The target is Sle1_080 protein, from Streptomyces; the stretch shown may be only one domain of it.

Target sequence: MAGAPAEARREELCAWLTANNIRPKDVPLDADLYLAPHPDGTVHIHYEAFHLTADGHRHLDERGEKAAIERRSTPLLVDPPDWWEPYRKPTRQQLLDVIGKIRALHKPQPDGSGFPDSNHCGTCSQDGGDGYQYLVPWPCPTIRIIENEVNP

Starting binder, a nanobody, with each chain numbered in order from its first residue: QVQLVESGGGLVQPGGSLRLSCAASGFIIGGYTMGWYRQAPGKQRELVARFDPRGRTEYADSVKGRFTISGDNAKNTVYLQMNSLKPEDTAVYYCNAEDSSLFARDDDDDYWGQGTQVTVSS

Modelled complex:
């Protein structure tokens, strides 16, 4: 399609950015722009923006080779247009790497009873303090999900 | 008031060099696509060189390897270094600034200088 549909969609994104208190003039035409969950449970807009001087001007980097551009984030206040894919899609390899890291955090440990198959998860099990222990039998719920649902 | 003022043009022999300057006022270069265009009599204005906010450059095929565009923060100035000049490089050279933000495309007021004459003649 010629530039008109892309132009109209760019204008719609600018209106959305404005609704989220982001000035489109501060956002490079080819900026990285996406939504991601924040550790506090909210969704944030992540974007590149021109760095501004104290007087509000864009400027070149110290080498004079390109614009000074920084990454910013702000809470999402208004949902994006329906046609825009707001979240980064992880690759299959990235998902596998994350699953592998989660699996590696959980290790079977003997519980000290001497019985076969009496392991507990060292990560999920807790010392409750004051002599209490909360042992989680191996395989823990996390490992069970990975083993049963990821590899059905 | 935004202004772009070109300088550094003149008469030079084939094989010579010139450096054009474009001094910007009313804004700070950086975050704009800066460019040099040229127009010979009876011809359309054509791109010579430009760079965008990511530092990506574009050159006309006829000038690649001979011309270099660059910027200088301290002087708020864009340069065109022209080497190995040929008679066909004879033209008026114009500096241009184009806003490269998401906002600018529909209401983009390109800024143009008044031009500086370059004449390559023996």
């Amino acid at each position: 399609m010629a530039g008109a549909p892309a132009e109209a969609r760019r204008e719609e994104l600018c209106a959305w950015l404005t609704a989220n208190n982001i000035r489109p003039k501060d956002v490079p035409l080819d900026a990285d722009l996406y939504l991601a969950p924040h550790p506090d449970g909210t969704v944030h807009i992540h974007y590149e923006a021109f760095h501004l001087t104290a007087d509000g001007h864009r400027h070149l980097d110290e080498r004079g080779e390109k614009a000074a551009i920084e990454r910013r984030s702000t809470p999402l206040l208004v949902d994006p247009p329906d046609w825009w894919e707001p979240y980064r899609k992880p690759t299959r390899q990235q998902l596998l790497d994350v699953i592998g890291k989660i699996r590696a955090l959980h290790k079977p440990q003997p519980d000290g009873s001497g019985f076969p198959d009496s392991n507990h998860c060292g990560t999920c099990s807790q010392d409750g303090g004051d002599g209490y222990q909360y042992l989680v039998p191996w395989p823990c719920p996390t490992i069970r999900i990975i083993e049963n649902e990821v590899n059905p | 008031q935004v202004q772009l003022v070109e300088s550094g043009g003149g008469l030079v022999q084939p094989g010579g060099s010139l450096r054009l300057s474009c001094a910007a006022s009313g804004f700070i270069i950086g975050g704009y696509t800066m460019g040099w265009y040229r127009q010979a009599p009876g011809k359309q204005r054509e791109l010579v060189a430009r760079f965008d906010p990511r530092g990506r450059t574009e050159y006309a095929d006829s000038v690649k390897g001979r011309f270099t565009i660059s910027g200088d923060n301290a002087k708020n100035t864009v340069y065109l270094q022209m080497n190995s000049l040929k008679p066909e490089d004879t033209a008026v050279y114009y500096c241009n600034a184009e806003d490269s933000s998401l906002f600018a495309r529909d209401d983009d007021d390109d800024y143009w200088g008044q031009g500086t004459q370059v004449t390559v003649s023996s």

Every structure and every verdict on binding below comes from computer prediction; nothing here has been measured.

Do Arg54Tyr and Arg56Leu in the binder's CDR2 loop, together with Phe103Leu in CDR3, sacrifice binding strength? No, predicted strength is about the same, so the starting design remains the best design so far. Arg54 begins with salt bridges to the target's Asp30 and Glu48, a side-chain hydrogen bond to the backbone of Asp30, and contact with Ile69. Tyr54 still lies against Asp30, Glu48 and Ile69, adds Pro28, and hydrogen-bonds to Glu48. Arg56 gives up a salt bridge with Asp30, and Leu56 finds no steady partner. Leu103 rests on the target's Pro24 and Lys25 just as Phe103 did. Perhaps the tyrosine's broad, partly polar ring makes up for some of the lost charge pairing.

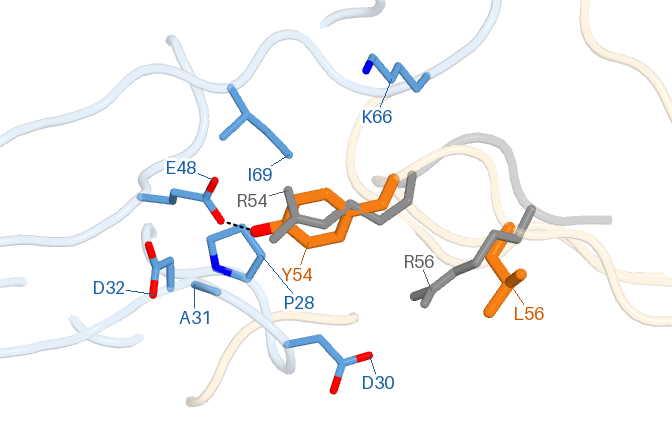
Arg54Tyr and Arg56Leu in close-up, with the old side chains gray, the new ones orange, and target residues including Pro28, Asp30, Glu48 and Ile69 in blue. The close-ups each come from a single predicted structure, whose polar contacts are dashed; some don't hold up in repeat predictions, and the text doesn't count them.

Does combining Gly55Gln in CDR2 with Ser101Asp and Asp106Arg in CDR3 reduce binding to the target? Yes, the prediction is a large drop, and none of the three is kept. In the best design so far, Gly55 only grazes the target's Glu65 and Lys66, Ser101 sits against Lys25, and Asp106 forms a salt bridge with Arg10 while lying uncomfortably near Glu7, another acid. With the swaps in place the model can't settle on a dependable arrangement, so no new contacts can be read. One likely problem is Asp106Arg, which puts a positive charge where the target already has Arg10. The step can't say how much each swap contributes.

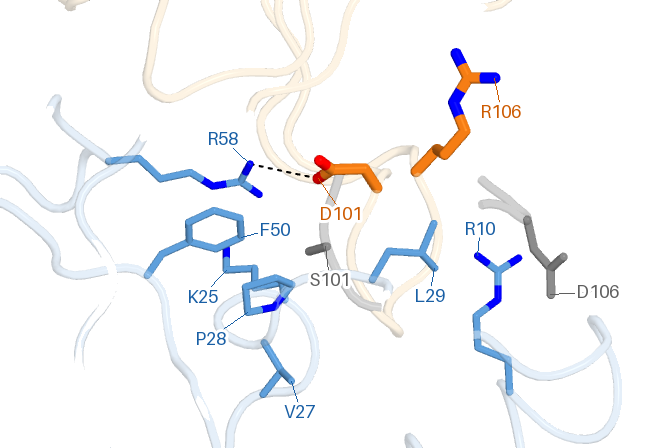
Ser101Asp and Asp106Arg in close-up, with target residues including Arg10, Lys25 and Val27.

Would you estimate that Gly55Asn in CDR2 plus Ser100Asn in CDR3 improves, impairs or maintains binding? It likely impairs it, and by a large margin; the best design so far is unchanged. Gly55 has no side chain and just skims Glu65 and Lys66 on the target. Ser100 pairs backbone to backbone with the target's Leu29. Once both become asparagine, the predicted complex loses its definition and neither residue can be placed with confidence. Asparagine is larger than either residue it replaces, so crowding is a reasonable guess, though the two swaps aren't tested apart.

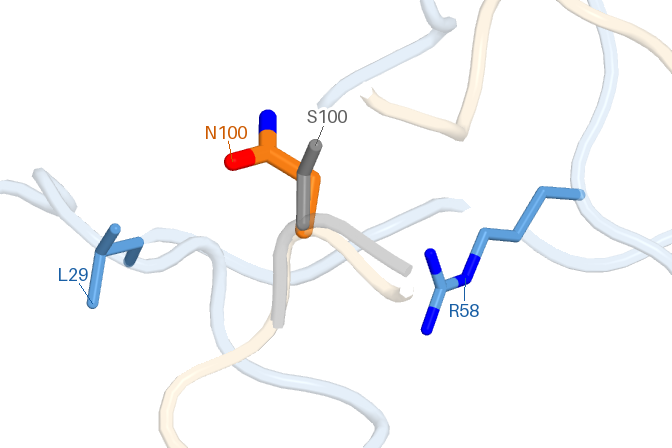
Ser100Asn in close-up, with the target's Leu29 and Arg58.

Are Ile28Val in CDR1 and Asp106Thr in CDR3 likely to make the binder stickier toward the target? No, stickiness is predicted to be about unchanged, and the best design so far stands. Ile28 lies on the target's His57 and His59; Val28 keeps both and also touches Arg58. Thr106 no longer has the salt bridge with Arg10 and merely grazes Glu7. Elsewhere, the backbone of Phe103 gains a hydrogen bond to Arg10, while Tyr32 in CDR1 comes away from Arg58. Valine is slightly smaller than isoleucine but just as greasy, which may be why position 28 tolerates the change.

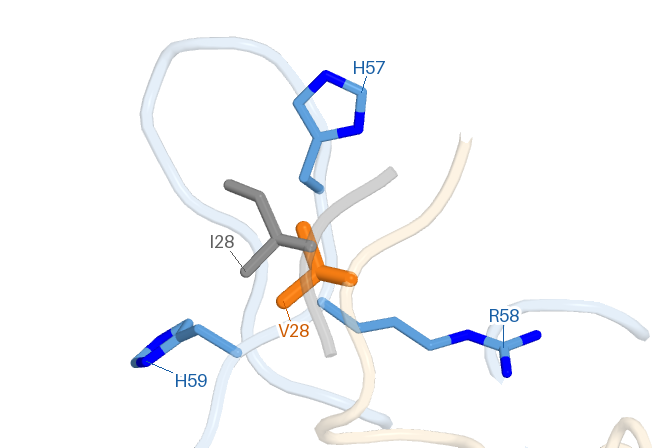
Ile28Val in close-up, with the target's His57, Arg58 and His59.

Might the variant with Glu58Lys, near the end of CDR2, and Asp106Tyr and Asp108Glu in CDR3 be expected to bind the target more poorly? No; predicted binding is similar, and the best design so far carries on as it was. Positions 58 and 108 have no steady contact with the target before or after. Tyr106 replaces the salt bridge to Arg10 with a light touch on the same residue. Two hydrogen bonds to the target's backbone also disappear: Arg54's to Asp30, and the one from Asn73, a framework residue, to Leu60. Since Asp106 has an attractive partner in Arg10 but a repulsive neighbor in Glu7, losing its charge may cost little overall.

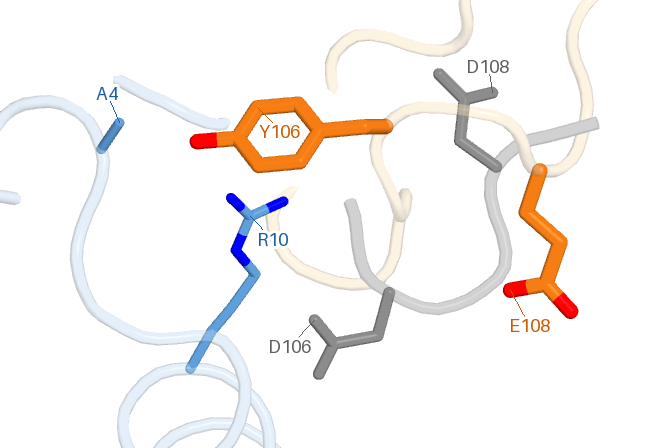
Asp106Tyr and Asp108Glu in close-up, the old binder laid onto the new pose, with the target's Ala4 and Arg10.

What do Ser101Phe and Leu102Ile, side by side in CDR3, do to binding? They weaken it greatly in the prediction, so neither goes forward. Phe101 covers Pro24 as well as the Lys25 that Ser101 already touched. Ile102 keeps the backbone pairing with the target's Val27 and reaches Leu33, but gives up Leu29 and both its packing on Arg10 and its backbone hydrogen bond there. The whole binder shifts: Phe103 gains Arg10 and Leu13, and Asn73 now bonds to the backbone of Gly64, while Ile28 leaves His57, Ile29 leaves Leu60, and Arg54 loses its bond to the backbone of Asp30. The contact changes run both ways and don't fully explain so large a fall.

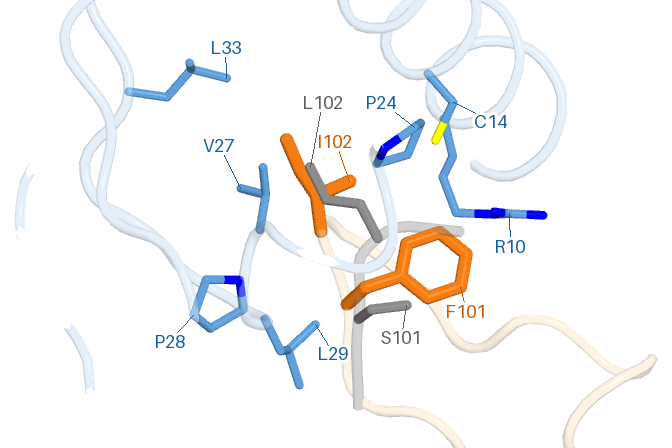
Ser101Phe and Leu102Ile in close-up, with target residues including Arg10, Pro24, Val27 and Leu33.

Do Gly30Ala in CDR1, Pro53Arg in CDR2 and Leu102Ile in CDR3 sacrifice binding strength? No, strength is predicted to hold at about the same level, and the best design so far isn't replaced. Ala30 settles on the target's Lys66 and Ala67, which Gly30 didn't reach. Pro53 gives up its contact with Phe50 and its backbone pairing with Ala67; Arg53 instead touches Pro28 and makes a salt bridge with Asp30. Ile102 keeps its pairing with Val27 and nestles among Leu13, Cys14, Leu17, Pro24 and Leu29. The binder shifts again, bringing Asp109 into a salt bridge with Lys25 but costing contacts from Ile28, Ile29 and Tyr32. Gains and losses may simply offset each other.

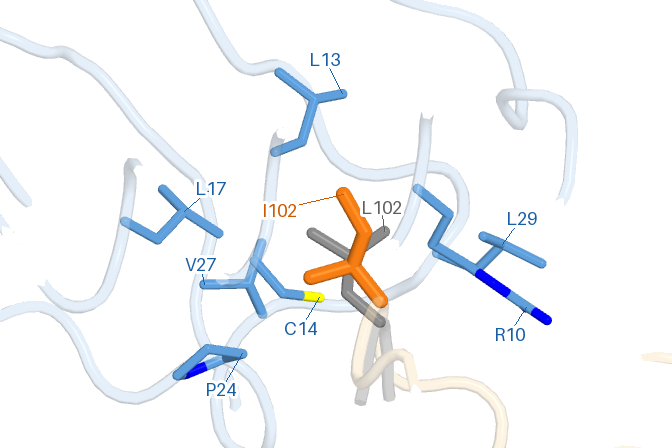
Leu102Ile in close-up, with target residues including Leu13, Leu17, Pro24, Val27 and Leu29.

Does the set Arg54Lys in CDR2, Ser101Gly and Leu102Ile in CDR3 reduce binding to the target? Yes, the predicted loss is large, and the best design so far stays put. Before the step, Arg54 bridges Asp30 and Glu48, Ser101 touches Lys25, and Leu102 packs on Arg10, Val27 and Leu29. Afterward the model offers no trustworthy placement for any of them. Lysine carries the same positive charge as arginine, so charge alone doesn't account for the result. Leu102Ile also appears in the previous step, where binding holds, which makes it a less obvious suspect, but nothing here separates the three.

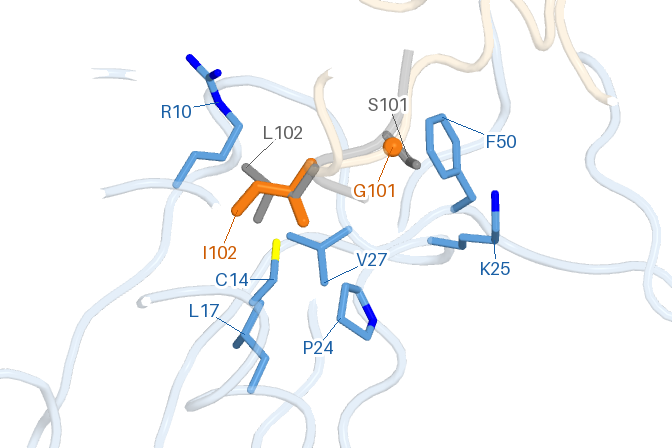
Ser101Gly and Leu102Ile in close-up, with target residues including Leu17, Pro24, Lys25 and Val27.

How would you estimate the effect of Gly30Lys in CDR1 with Arg54His in CDR2: improved, impaired or maintained binding? Likely impaired, again by a wide margin, so both swaps are dropped. Gly30 lightly touches the target's Arg58, His59 and Leu60, and Arg54 holds its salt bridges to Asp30 and Glu48. The predicted complex with Lys30 and His54 is too uncertain to show what either residue does. A lysine at position 30 would bring a positive charge close to Arg58, which may well be unfavorable, but the weaker charge of His54 could matter too.

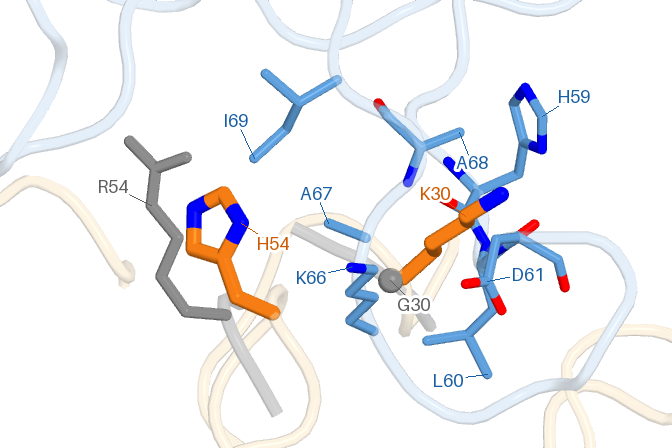
Gly30Lys and Arg54His in close-up, the variant laid onto the earlier design's pose, with target residues including His59, Leu60, Lys66 and Ile69.

Is the trio Tyr32Trp in CDR1, Pro53Ser in CDR2 and Asp99Tyr in CDR3 likely to make the binder stickier toward the target? No, it's likely far less sticky, and the best design so far is kept. Tyr32 lies on the target's Arg58, Asp99 forms a salt bridge with that same arginine, and Pro53 touches Phe50 while pairing through its backbone with Ala67. After the swaps, no reliable pose emerges. Replacing Asp99 takes away the negative charge that answers Arg58, a plausible part of the damage, though the three changes come as a package.

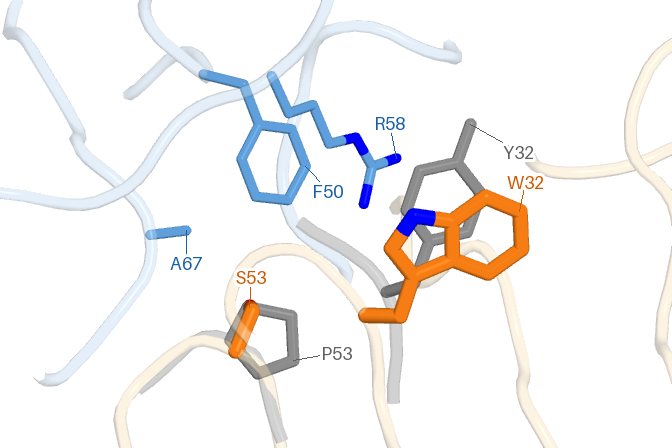
Tyr32Trp and Pro53Ser in close-up, with the target's Phe50, Arg58 and Ala67.

Might the variant with Phe51Tyr in CDR2 and Ser100Arg and Asp106Pro in CDR3 be expected to bind the target more poorly? Yes, plainly poorer binding is predicted, and the best design so far remains in place. Phe51 only brushes Leu60, whereas Tyr51 makes a side-chain hydrogen bond to the backbone of Glu65. Arg100 preserves the backbone pairing with Leu29. Pro106 loses the salt bridge to Arg10 and just grazes it. Tyr32 also parts from Arg58, and Asn73 from the backbone of Leu60. Losing the Asp106 charge is well tolerated in two earlier steps, so the bulky, charged Arg100 may be the greater burden, but that remains a guess.

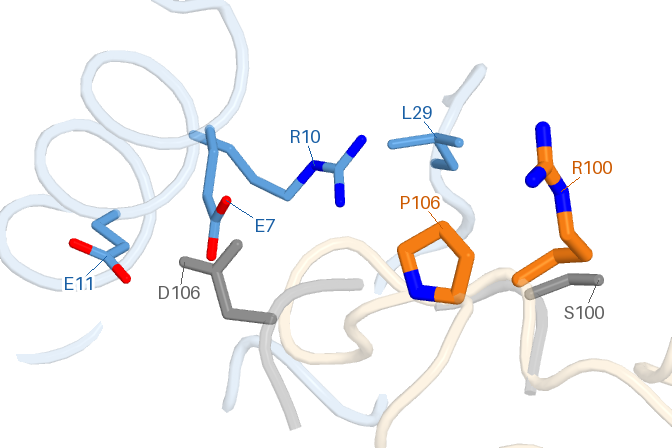
Ser100Arg and Asp106Pro in close-up, with the target's Glu7, Arg10, Glu11 and Leu29.

What do Glu98Arg and Leu102Ile, both in CDR3, do to binding? They strengthen it in the prediction, and the pair becomes the best design so far. Position 98 has no steady contact with the target either way, so its part in the gain is unclear. Leu102 starts out on Arg10, Val27 and Leu29, with a backbone hydrogen bond to Arg10. Ile102 gives up the Arg10 and Leu29 contacts, keeps the backbone pairing with Val27, and packs on Leu13, Leu17 and Pro24 as well. Asn73 loses its bond to the backbone of Leu60. A greasy side chain among greasy neighbors is a sensible match, though Leu102Ile did not bring a gain in its earlier combinations.

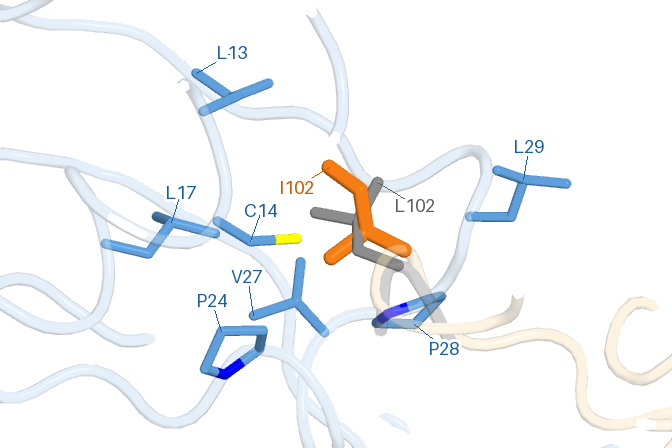
Leu102Ile in close-up, with target residues including Leu13, Leu17, Pro24 and Val27.

Do Gly31Ser in CDR1, Pro53Arg in CDR2 and Phe103Gly in CDR3 sacrifice binding strength? No, predicted strength improves, and all three join the best design so far. Gly31 offers a backbone hydrogen bond to the target's Arg58; Ser31 keeps it, adds one from its side chain, and touches Phe50. Pro53 loses its backbone pairing with Ala67, while Arg53 gains a salt bridge with Asp30 and contacts with Pro28 and Phe50. Phe103 had rested on Pro24 and Lys25, with a backbone bond to Arg10; Gly103 instead pairs backbone to backbone with Pro24. Ile102 trades Leu13 and Pro24 for Leu29, and Arg54 drops its bridge to Glu48. The opposite charges of Arg53 and Asp30 probably help, but the step doesn't isolate them.

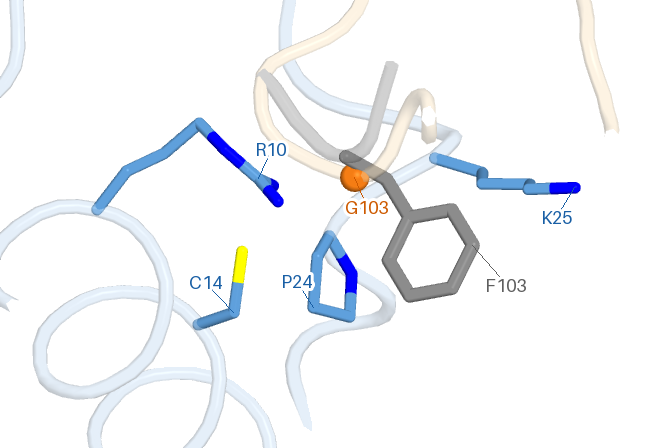
Phe103Gly in close-up, with the target's Arg10, Cys14, Pro24 and Lys25.

Does putting Gly30Tyr in CDR1 together with Asp99Tyr and Ser100Asn in CDR3 reduce binding to the target? Yes, sharply, according to the prediction, so the best design so far is left alone. Tyr30 finds Lys66, where Gly30 only grazed Ala67. Tyr99 lies on Lys25 and Arg58 and hydrogen-bonds to Arg58, but the salt bridge is gone. Asn100 loses the backbone pairing with Leu29 that Ser100 had. Ser101 gains a bond to the backbone of Lys25, while Ser31 loses its side-chain bond to Arg58. A neutral tyrosine is probably a poorer partner for Arg58 than a negatively charged aspartate.

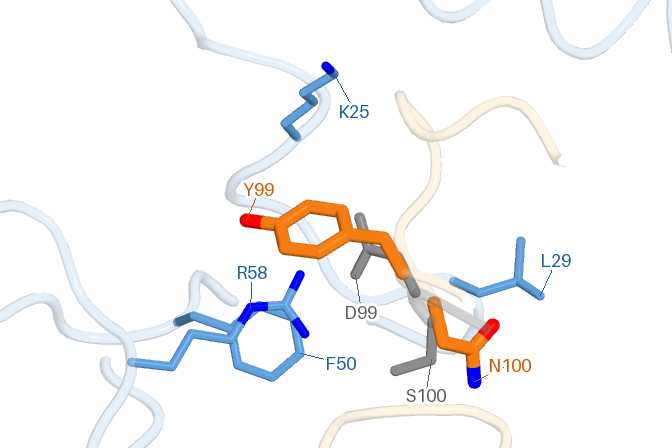
Asp99Tyr and Ser100Asn in close-up, with the target's Lys25, Leu29, Phe50 and Arg58.

Would you estimate that Asp99Ala, Ser100Phe and Ile102Asp, all in CDR3, improve, impair or maintain binding? They likely impair it severely, and none is adopted. In the best design so far, Asp99 bridges Arg58, Ser100 pairs with the backbone of Leu29, and Ile102 packs on Leu17, Val27 and Leu29 while its backbone bonds to Arg10 and Val27. The altered loop has no dependable predicted placement. Ile102Asp would set a charged side chain among the target's greasy ones, a likely mismatch, but the other two swaps may hurt as well.

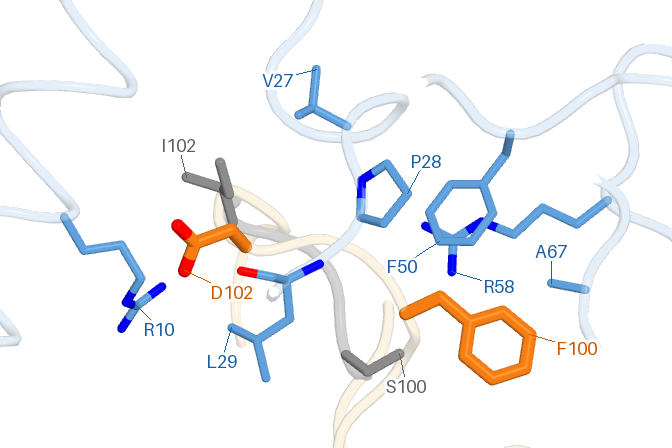
Ser100Phe and Ile102Asp in close-up, with target residues including Arg10, Val27, Leu29 and Phe50.

Are Gly30Ala in CDR1 and Ser100Ala and Asp110Thr in CDR3 likely to make the binder stickier toward the target? Yes, likely stickier, and the best design so far now includes all three. Ala30 packs on Lys66 and Ala67, where Gly30 barely met Ala67. Ala100 keeps the backbone pairing with Leu29 intact. Position 110 has no steady contact before or after, and Asn73 gives up its packing on Leu60. The small methyl group of Ala30 may add a little useful contact, though the gain belongs to the set as a whole.

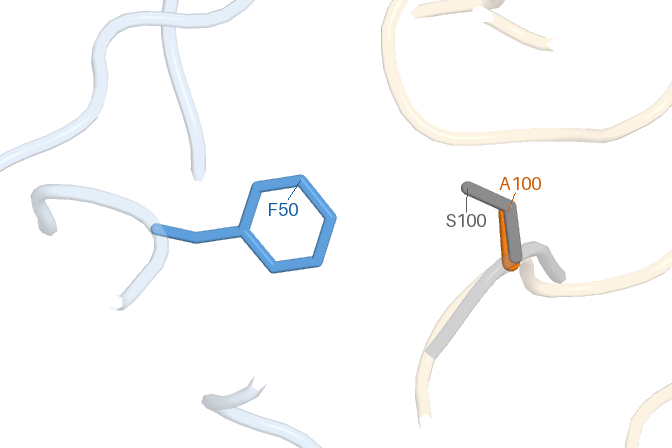
Ser100Ala in close-up, with the target's Phe50.

Might the variant with Ser31Gln in CDR1 and Asp99Trp and Asp109Trp in CDR3 be expected to bind the target more poorly? Yes, much poorer binding is predicted, and the best design so far keeps its residues. Ser31 touches Phe50 and hydrogen-bonds to Arg58 through both backbone and side chain. Asp99 forms a salt bridge with Arg58, and Asp109 does the same with Lys25. With the larger residues in place, the model gives no confident arrangement. Two negative charges facing positive target residues are lost at once, which probably hurts, although Ser31Gln can't be cleared of blame.

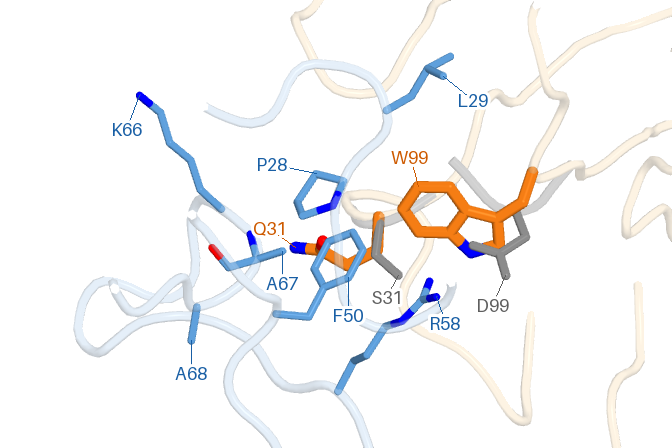
Ser31Gln and Asp99Trp in close-up, the variant laid onto the earlier design's pose, with target residues including Leu29, Phe50, Arg58 and Lys66.

The overall best is the design carrying Gly30Ala, Gly31Ser, Pro53Arg, Glu98Arg, Ser100Ala, Leu102Ile, Phe103Gly and Asp110Thr, predicted to bind far better than the starting binder: QVQLVESGGGLVQPGGSLRLSCAASGFIIASYTMGWYRQAPGKQRELVARFDRRGRTEYADSVKGRFTISGDNAKNTVYLQMNSLKPEDTAVYYCNARDASIGARDDDDTYWGQGTQVTVSS

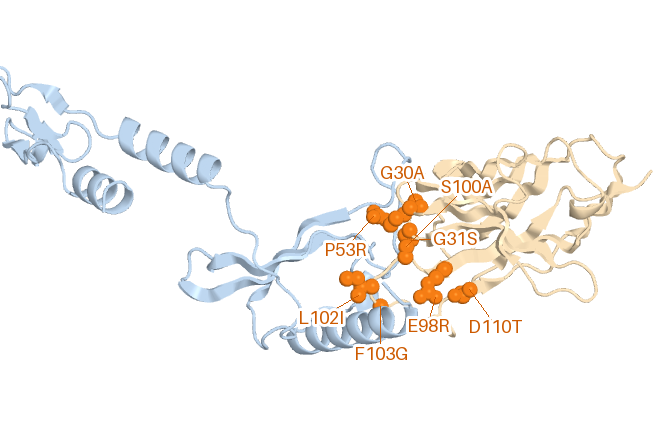
The whole final complex, with the target pale blue, the binder pale orange, and the side chains that differ from the start shown as orange spheres.

What the predictions favor on this target is a binder that answers its charges and fills its greasy patch without crowding. In CDR3, position 99 wants a negative charge for the target's Arg58: tyrosine, alanine and tryptophan all appear in steps that fall far, though never alone. Asp109 plays a similar part with Lys25. Position 102 wants a greasy side chain for Leu17, Val27 and Leu29; isoleucine is in the final design, though its results depend on its companions, and aspartate appears only in a steep loss.

Position 100 seems to want something small that keeps the backbone pairing with Leu29. Alanine is in a winning set, while asparagine, arginine and phenylalanine all sit in losing ones. Serine at 101 is best left alone on present evidence, and glycine at 103 works within its set by pairing with the backbone of Pro24.

In CDR2, arginine at 53 and 54 suits the acidic Asp30. Tyrosine at 54 is tolerated in one combination, whereas lysine and histidine appear in large losses. Gly55 is safest kept, since both larger replacements come with steep falls. In CDR1, alanine at 30 and serine at 31 favor close contact with Lys66, Ala67 and Arg58, while lysine or tyrosine at 30 and glutamine at 31 all turn up in failing sets.

Position 106 is more forgiving: its salt bridge with Arg10 can go at little predicted cost. Because nearly every lesson comes from swaps made together, each is a strong hint to test singly, not a settled rule.